Reading an antibody interface with a stress-response barrel protein

The target was a bacterial stress-response A/B barrel domain-containing protein: MFLPPFRSFVSTMPRLAHQVFFTTKDRSDETINALLDDCQTYLNDHPGLVSFAVGRCEPEYDRPVNMDFDVVLHTVFEDRAAHDAYQTAPRHLEFIERQKPNWAEVRVFDSNLRD

The starting binder was an antibody Fv, with heavy and light variable domains: VH: QVQLVQSGAEVKKPGSSVKVSCKASGGTFEASKISWVRQAPGQGLEYLGEVSNFSDKTNYNKKFKGRVTITADKSTSTAYMELSSLRSEDTAVYYCARWEFVDFLFGWQLDYWGQGTMVTVSS VL: DVVMTQSPLSLPVTLGQPASISCRSSQSLVEFNGNNLLNWFQQRPGQSPRRLIYKASTRDSGVPDRFSGSGSGTDFTLKISRVEAEDVGVYYCMQDLETPYTFGQGTKLEIK

A model of the two together, with the target as the first chain:
């Protein structure tokens, strides 16, 4: 019978959050939707991927937040090793090859998550 | 450490074809790209094309207009460049070169060159 | 195609003196995040090319610090602060922004 051991299920390696903010060259709906579609096709369903979300900048808020991006990719990997494997995965390399010509700026934030 | 070893020198007649091999050792072949560059005697470097081993896509220099075919065999970690309809001006040293993936932000780097293969086209 | 133009094409230099090679592209080589996709290669007599500099200014592993690259957009420079005998050879710039990737004509460095 599985009782998740209280403390023994705690990973010794932190989960890694990999967050990416893309700004495209022309900032058109067509280019942004193509990027969103490719994120879904090529960046989801990698080994060790715990969480995946991709979305657009929210345009309507009247808040003093950074709105200088078009697309956010939010991923969480079970550990750093899973993220490292993702980086060299053929699907990830194909994504880069397809979309990189359309990028103006890409900001990447890698974080060790607390459990 | 990555090493690229090319097939030996060739002497060819005009109108024939040549196929040069480039065997890679080290690194992950499927996560790499192989480019081909030539150098005529006393001349500069000229890009022929490349194959992306992760997608099997190719890019060719339009100057060669369908005379170049670049392929890869993942099972042997070997890339090939075939040049057809040879002319005397195709006499050159042919190099393969391997692109290494650094990371998402840096992309690809062209770090490793084969030793070169001399192809001589004479009547 | 992006045209790469080097100058000078021939560069005789006295040992211990500086050398400078210019490379100009027909269009900007800037990629996303401001990266300049410009490389410098050295080809010693009878050898395969060897990369010295990538992304305009980053020295490759094992390249002596007397080699430096600079520039952005369309104008780039390779400098050798003190030329040594082993620096003899031909130097090429290359853009890897767009296929077909293209090289400058080469600069032959000689000791005079």
């Amino acid at each position: 019978m599985f009782l998740p051991p209280f403390r023994s299920f705690v990973s010794t390696m932190p989960r890694l959050a990999h967050q990416v903010f893309f700004t495209t060259k022309d900032r058109s709906d067509e280019t942004i939707n193509a990027l969103l579609d490719d994120c879904q096709t090529y960046l989801n369903d990698h080994p060790g991927l715990v969480s995946f979300a991709v979305g657009r900048c929210e345009p309507e808020y009247d808040r003093p937040v950074n709105m200088d991006f078009d697309v956010v990719l939010h991923t969480v990997f079970e550990d750093r090793a899973a993220h490292d494997a993702y980086q060299t995965a053929p699907r990830h390399l194909e994504f880069i090859e397809r979309q990189k010509p359309n990028w103006a700026e890409v900001r990447v934030f890698d974080s060790n998550l607390r459990d | 450490q990555v090493q690229l070893v090319q097939s030996g020198a060739e002497v060819k007649k005009p109108g024939s074809s040549v196929k040069v091999s480039c065997k890679a050792s080290g690194g992950t072949f499927e996560a790499s790209k192989i480019s081909w560059v030539r150098q005529a005697p006393g001349q500069g470097l000229e890009y022929l094309g490349e194959v992306s081993n992760f997608s099997d896509k190719t890019n060719y220099n339009k100057k060669f207009k369908g005379r170049v075919t670049i392929t890869a065999d993942k099972s042997t970690s070997t890339a090939y460049m075939e040049l057809s309809s040879l002319r005397s001006e195709d006499t050159a040293v042919y190099y393969c070169a391997r692109w290494e993936f650094v990371d998402f932000l840096f992309g690809w780097q062209l770090d490793y060159w084969g030793q070169g293969t001399m192809v001589t086209v004479s009547s | 195609d992006v045209v790469m133009t080097q100058s000078p094409l021939s560069l005789p230099v006295t040992l211990g003196q500086p050398a400078s090679i210019s490379c100009r592209s027909s269009q900007s080589l800037v990629e996303f995040n401001g990266n300049n996709l410009l490389n410098w290669f050295q080809q010693r007599p009878g050898q395969s090319p060897r990369r010295l500099i990538y992304k305009a200014s980053t020295r490759d592993s094992g390249v002596p610090d007397r080699f430096s690259g600079s520039g952005s957009g369309t104008d780039f420079t390779l400098k050798i602060s003190r030329v040594e005998a082993e620096d003899v050879g031909v130097y090429y710039c290359m853009q890897d922004l767009e296929t077909p990737y293209t090289f400058g004509q080469g600069t032959k460095l000689e000791i005079k």

The site combined a helical stretch of the target, from Gln87 to Lys100, with Trp103 in a loop and the strand running from Ala104 to Val108. Along the helical part, hydrophobic Leu93 and Ile96 lay beside acidic Glu94 and Glu97. The antibody's CDR-H2 loop faced this part, CDR-L1 faced target Lys100 and the strand, and CDR-H3 spanned both regions.

All structures and binding effects here came from computational prediction, not laboratory measurement. Residues are numbered sequentially along each chain, without an antibody numbering scheme.

The first variant carried heavy-chain F54N in CDR-H2, and our model estimated that binding hardly changed. Phenylalanine had rested against target Pro90, Leu93, Glu94 and Glu97, whereas asparagine only brushed the surface. New contacts from heavy-chain Ala31 to target Thr88 and heavy-chain Lys57 to target Glu97 may have compensated. The starting design remained the parent sequence, the base for further edits.

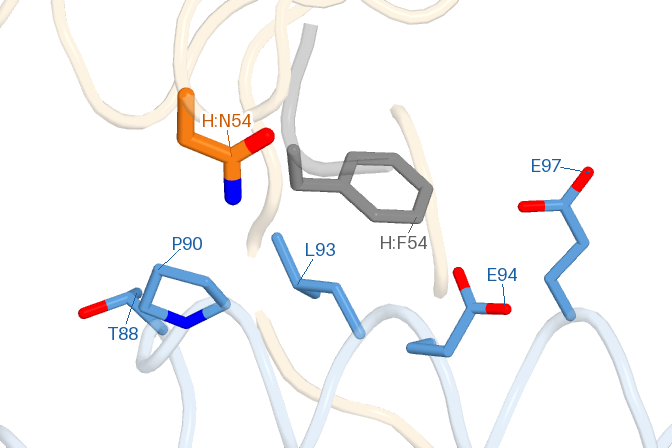
Heavy-chain F54N near target Pro90, Leu93, Glu94 and Glu97, with the old side chain gray, the new one orange and target residues blue. The close-ups each come from a single predicted structure, whose polar contacts are dashed; the description keeps to bonds found in a majority of the models.

With heavy-chain F54R, the binder was predicted to grip the target less well. Arginine formed salt bridges with target Glu94 and Glu97, but across the interface, light-chain Asn33 lost its hydrogen bonds to the target strand. An attractive local charge pairing may have come at the expense of the overall fit, and the edit was dropped.

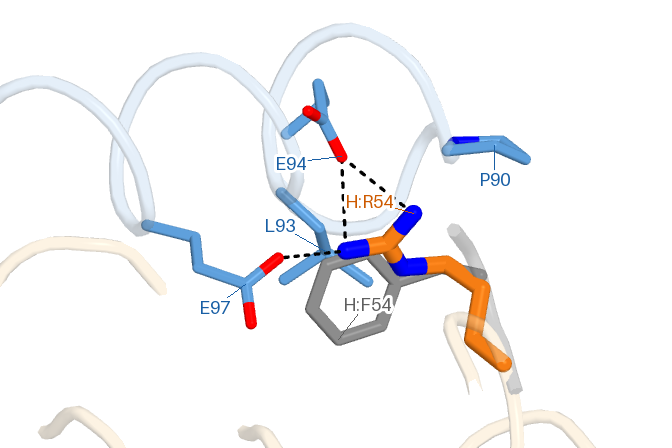
Heavy-chain F54R beside target Pro90, Leu93, Glu94 and Glu97.

Carrying heavy-chain S55T, the binder was probably no different in affinity from the parent sequence. Serine had grazed target Glu97, and the similarly small, polar threonine grazed Glu94 instead. The parent sequence stayed.

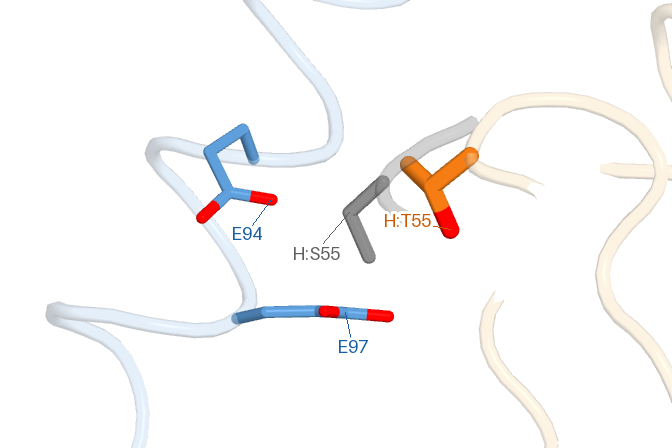
Heavy-chain S55T beside target Glu94 and Glu97.

Light-chain F32R, in CDR-L1, was predicted to be neutral for binding. The ring had lain against target Lys100, Trp103, Ala104 and Val106. Arginine kept the Ala104 contact but brought its positive charge near that of Lys100, and light-chain Asn33 lost its strand hydrogen bonds. The contacts do not explain why this was tolerated. The edit was not kept.

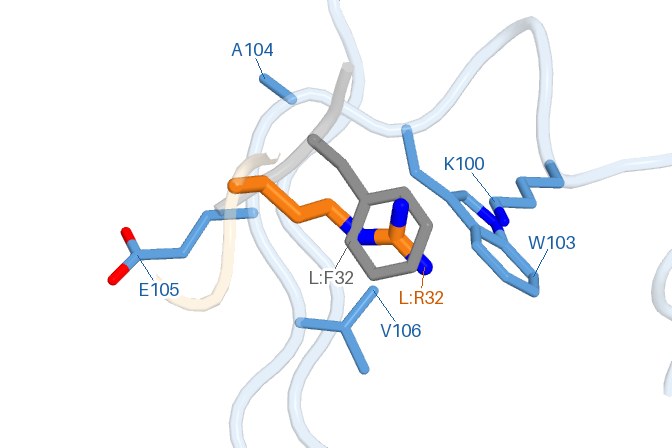
Light-chain F32R beside target Lys100, Trp103, Ala104 and Val106.

After heavy-chain L105Q in CDR-H3, modelled binding improved. Glutamine largely gave up leucine's contact with target Val108, and light-chain Asn33 lost its bond to target Ala104. Meanwhile, heavy-chain Ser55 and Lys57 settled against target Glu94 and Glu97, respectively, so the benefit may have come from a shift in seating. This variant became the parent sequence.

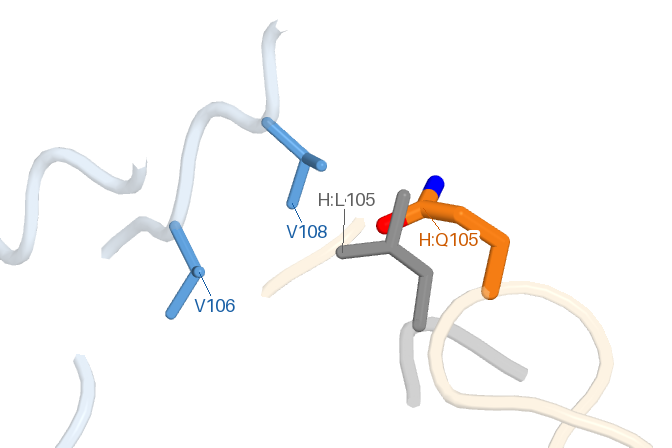
Heavy-chain L105Q beside target Val106 and Val108.

The next variant paired heavy-chain F54K with light-chain F32H, and our model estimated that binding fell sharply. Both edits replaced phenylalanines that had covered target surface, on the helical and strand sides respectively. No reliable bound structure emerged, so the cause could not be traced, and the pair was discarded.

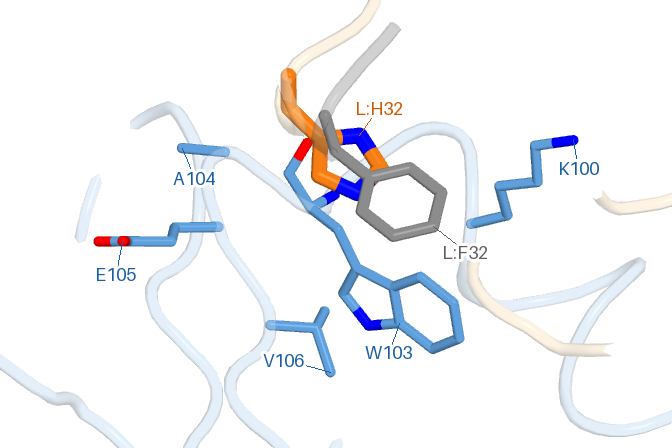
Light-chain F32H laid onto the earlier design's pose, near target Lys100, Trp103, Ala104 and Val106.

With heavy-chain F54M, the binder was expected to hold the target far less well. Methionine retained only target Leu93 from the ring's contacts, and heavy-chain Phe104 lost its backbone hydrogen bond to target Gln87. Since asparagine had been tolerated in the starting design, shape may have mattered more here than hydrophobicity. Phenylalanine stayed.

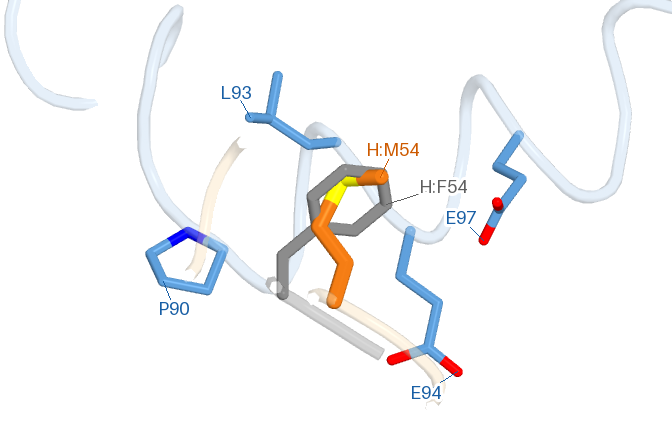
Heavy-chain F54M beside target Pro90, Leu93, Glu94 and Glu97.

Carrying heavy-chain F54W, S55Y, F101R and W108V, the binder was probably much weaker than the parent sequence. It could not be placed on the target with confidence. Larger CDR-H2 rings may have crowded the helix, or arginine may have been a poor match for target Leu93 and Ile96, where heavy-chain Phe101 had rested. The edits could not be judged separately, and none was kept.

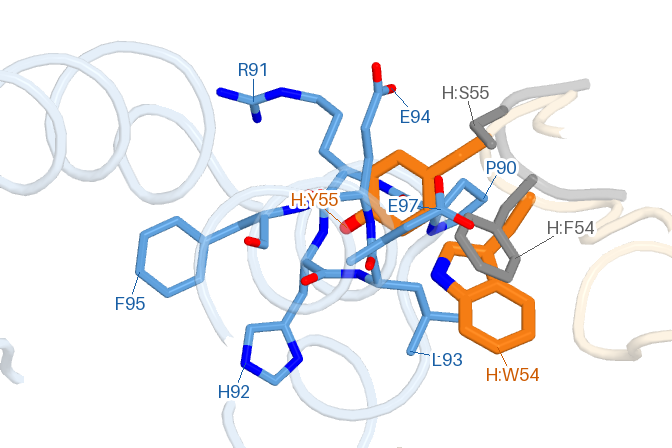
Heavy-chain F54W and S55Y laid onto the earlier design's pose, near target Pro90, Leu93, Glu94 and Glu97.

Applied together in CDR-H3, heavy-chain V102R and F104I were predicted to benefit binding. Position 102 stayed peripheral, brushing target Gln87 instead of Thr88. Isoleucine kept the ring's contacts with target Trp103 and Val106 and added Ile96, while giving up Val108 and the backbone bond to Gln87. Heavy-chain Gln105 also gained a hydrogen bond to the backbone of target Val106. A branched side chain may have suited this hydrophobic patch, though neither edit was tested alone. Both entered the parent sequence.

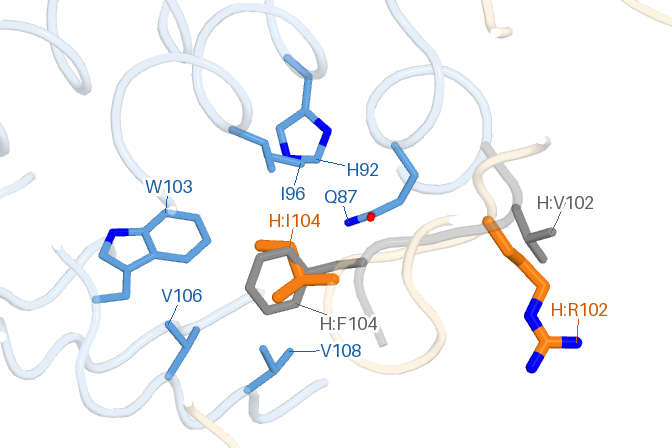
Heavy-chain F104I and V102R near target Gln87, Ile96, Trp103 and Val106.

After heavy-chain F54K and F101A, computed binding deteriorated severely. The pair removed rings that had both leaned on target Leu93, plausibly leaving it poorly covered, although there was no trustworthy structure to confirm this. The parent sequence was unchanged.

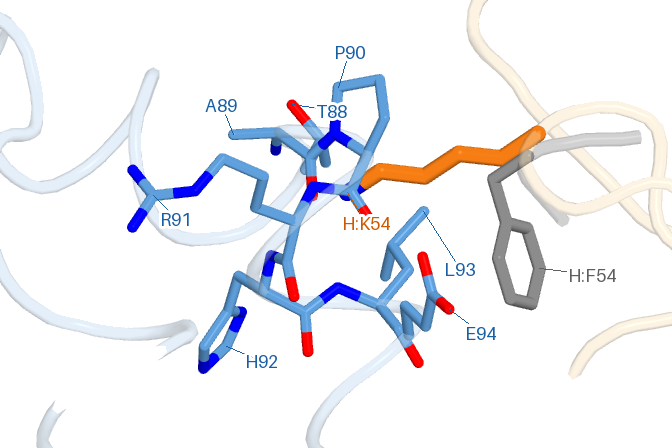
Heavy-chain F54K laid onto the earlier design's pose, near target Pro90, Leu93 and Glu94.

Our model estimated that heavy-chain T28N, Q105L, F106L and W108Y together boosted binding. The restored leucine at 105 traded a hydrogen bond for hydrophobic contact with target Val106 and Val108. Heavy-chain Asn28 now skimmed target Thr88, heavy-chain Tyr108 touched target Leu93 more lightly than tryptophan had, and heavy-chain position 106 still made no lasting contact.

Elsewhere, heavy-chain Ile104 reached target Phe22, and target Glu97 exchanged hydrogen bonds with heavy-chain Ser52 and Ser55 for a salt bridge with heavy-chain Lys57. Leucine cannot simply take the credit, especially as removing it had helped earlier. The whole set became the parent sequence.

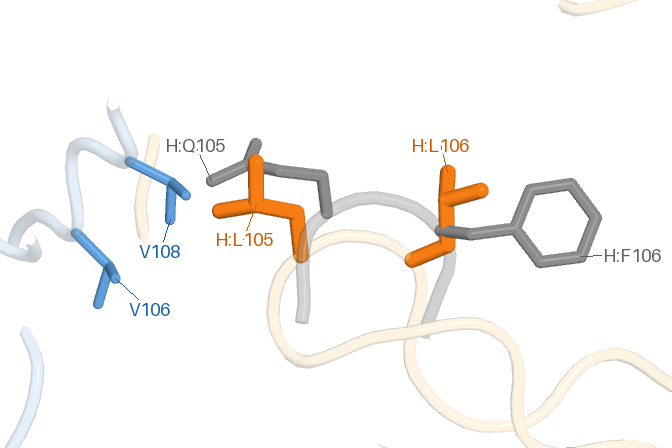
Heavy-chain Q105L and F106L with target Val106 and Val108.

With heavy-chain F101Y and I104L, the predicted grip on the target weakened. Tyrosine kept the old ring's contacts and added a hydrogen bond to target Gln87, while leucine met target Val20 and Val106 in place of Phe22. These contacts offer no clear reason for the decline. Neither edit was retained.

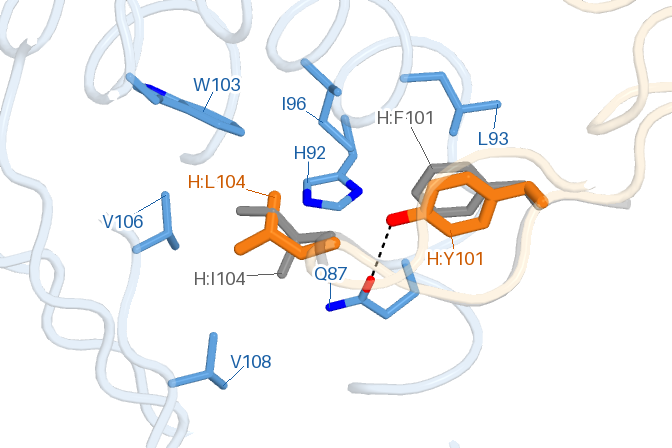
Heavy-chain I104L and F101Y near target Gln87, Leu93, Ile96 and Trp103.

Carrying heavy-chain E30R and light-chain E31L, the binder was probably far weaker than the parent sequence. Heavy-chain position 30 remained marginal, but light-chain Leu31 could not replace glutamate's salt bridge to target Lys100. Contacts from heavy-chain Phe54, Ile104 and Leu105 also thinned. The lost charge pair was a plausible contributor, and both glutamates stayed in the parent sequence.

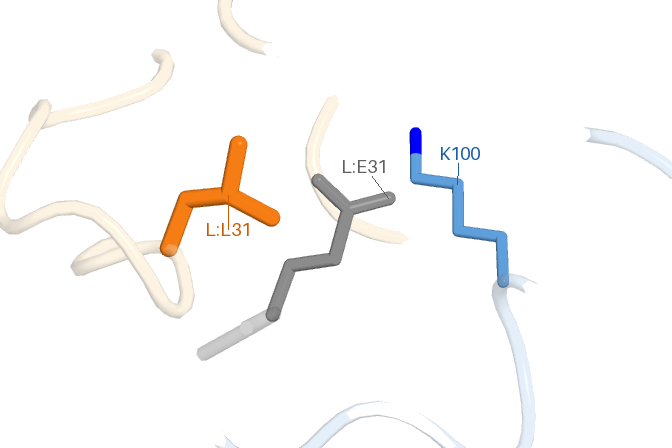
Light-chain E31L with target Lys100.

Heavy-chain A31L, in CDR-H1, was predicted to be highly detrimental to binding. Leucine touched target Thr88 as alanine had, but heavy-chain Phe54 lost target Pro90 and heavy-chain Phe101 lost target Gln87. The added bulk may have propped the neighboring loops away from the target. Alanine was retained.

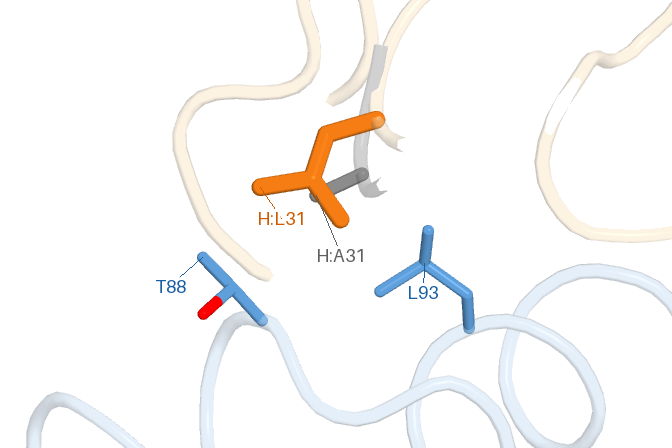
Heavy-chain A31L with target Thr88 and Leu93.

After heavy-chain F54M, F101Y and D103W plus light-chain E31P, modelled binding deteriorated greatly, with no dependable bound arrangement. The set removed the partner of target Lys100, put a large ring near target Gln87 and included the methionine that had fared badly alone. Any of these could have contributed, and all the edits were dropped.

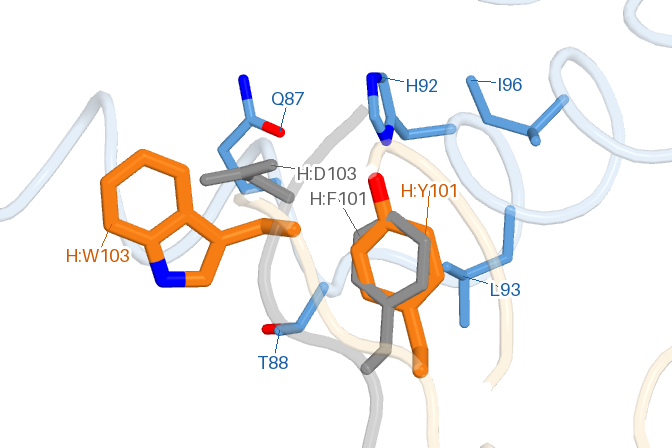
Heavy-chain F101Y and D103W laid onto the earlier design's pose, near target Gln87, Thr88, Leu93 and Ile96.

Our model estimated that heavy-chain E30D left binding essentially unchanged. Glutamate had only grazed target Pro90, so little was lost when the shorter aspartate, with the same charge, fell out of contact. The parent sequence stood.

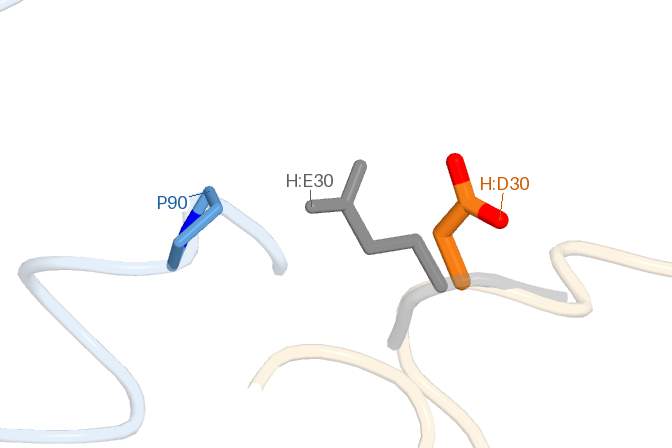
Heavy-chain E30D with target Pro90.

With heavy-chain N28L and F54H, the binder was predicted to grip about as well as before. Leucine made fuller contact with target Thr88, while histidine's flat ring preserved packing against target Pro90 and Leu93 but not Glu94. The edits may each have been neutral or may have offset one another, and neither was carried forward.

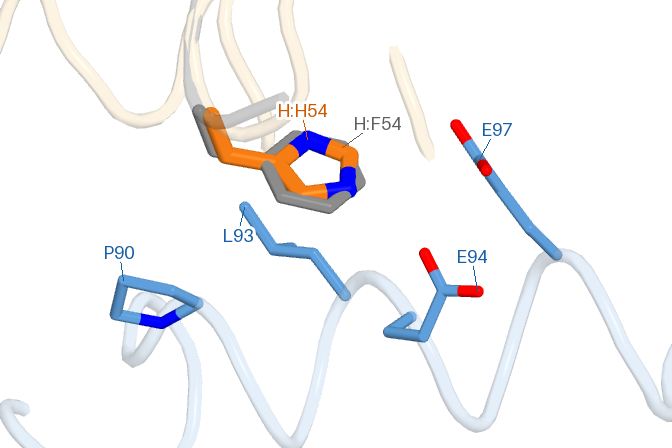
Heavy-chain F54H beside target Pro90, Leu93, Glu94 and Glu97.

The best design overall differed from the start by heavy-chain T28N, V102R, F104I, F106L and W108Y, with position 105 back at leucine and the light chain unchanged. It was predicted to bind far better than the start, through a confidently modelled interface.

Its sequence was: VH: QVQLVQSGAEVKKPGSSVKVSCKASGGNFEASKISWVRQAPGQGLEYLGEVSNFSDKTNYNKKFKGRVTITADKSTSTAYMELSSLRSEDTAVYYCARWEFRDILLGYQLDYWGQGTMVTVSS VL: DVVMTQSPLSLPVTLGQPASISCRSSQSLVEFNGNNLLNWFQQRPGQSPRRLIYKASTRDSGVPDRFSGSGSGTDFTLKISRVEAEDVGVYYCMQDLETPYTFGQGTKLEIK

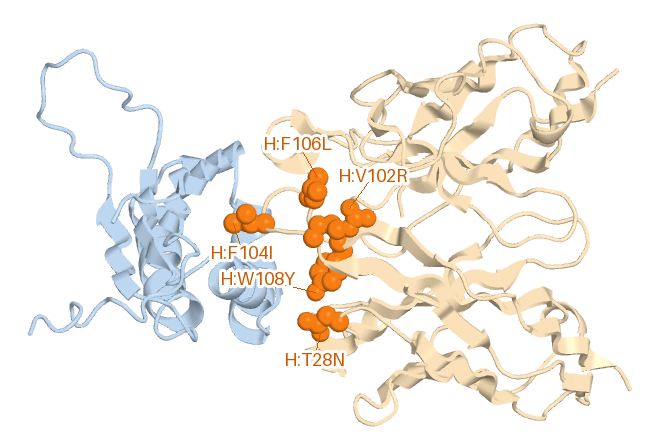
The final complex, with the target pale blue, the binder pale orange and side chains that differ from the start shown as orange spheres.

Against this target, the predictions favored hydrophobic coverage bordered by complementary charges. Heavy-chain Phe54 and Phe101 laid rings around target Leu93, heavy-chain Ile104 met target Phe22, Ile96 and Trp103, and heavy-chain Leu105 covered the strand's valines, although glutamine was preferred there in an earlier setting. Heavy-chain Lys57 paired with target Glu94 and Glu97, and light-chain Glu31 with target Lys100. Light-chain Asn33 hydrogen-bonded to the strand's backbone beside light-chain Phe32, a position that also tolerated arginine.

The predictions also favored a small side chain at heavy-chain 31 and disfavored long, flexible ones such as methionine or arginine at heavy-chain 54, where asparagine and, in a paired edit, histidine were tolerated. On the less direct evidence of combined edits, they argued against removing the ring at heavy-chain 101 or the negative charge at light-chain 31.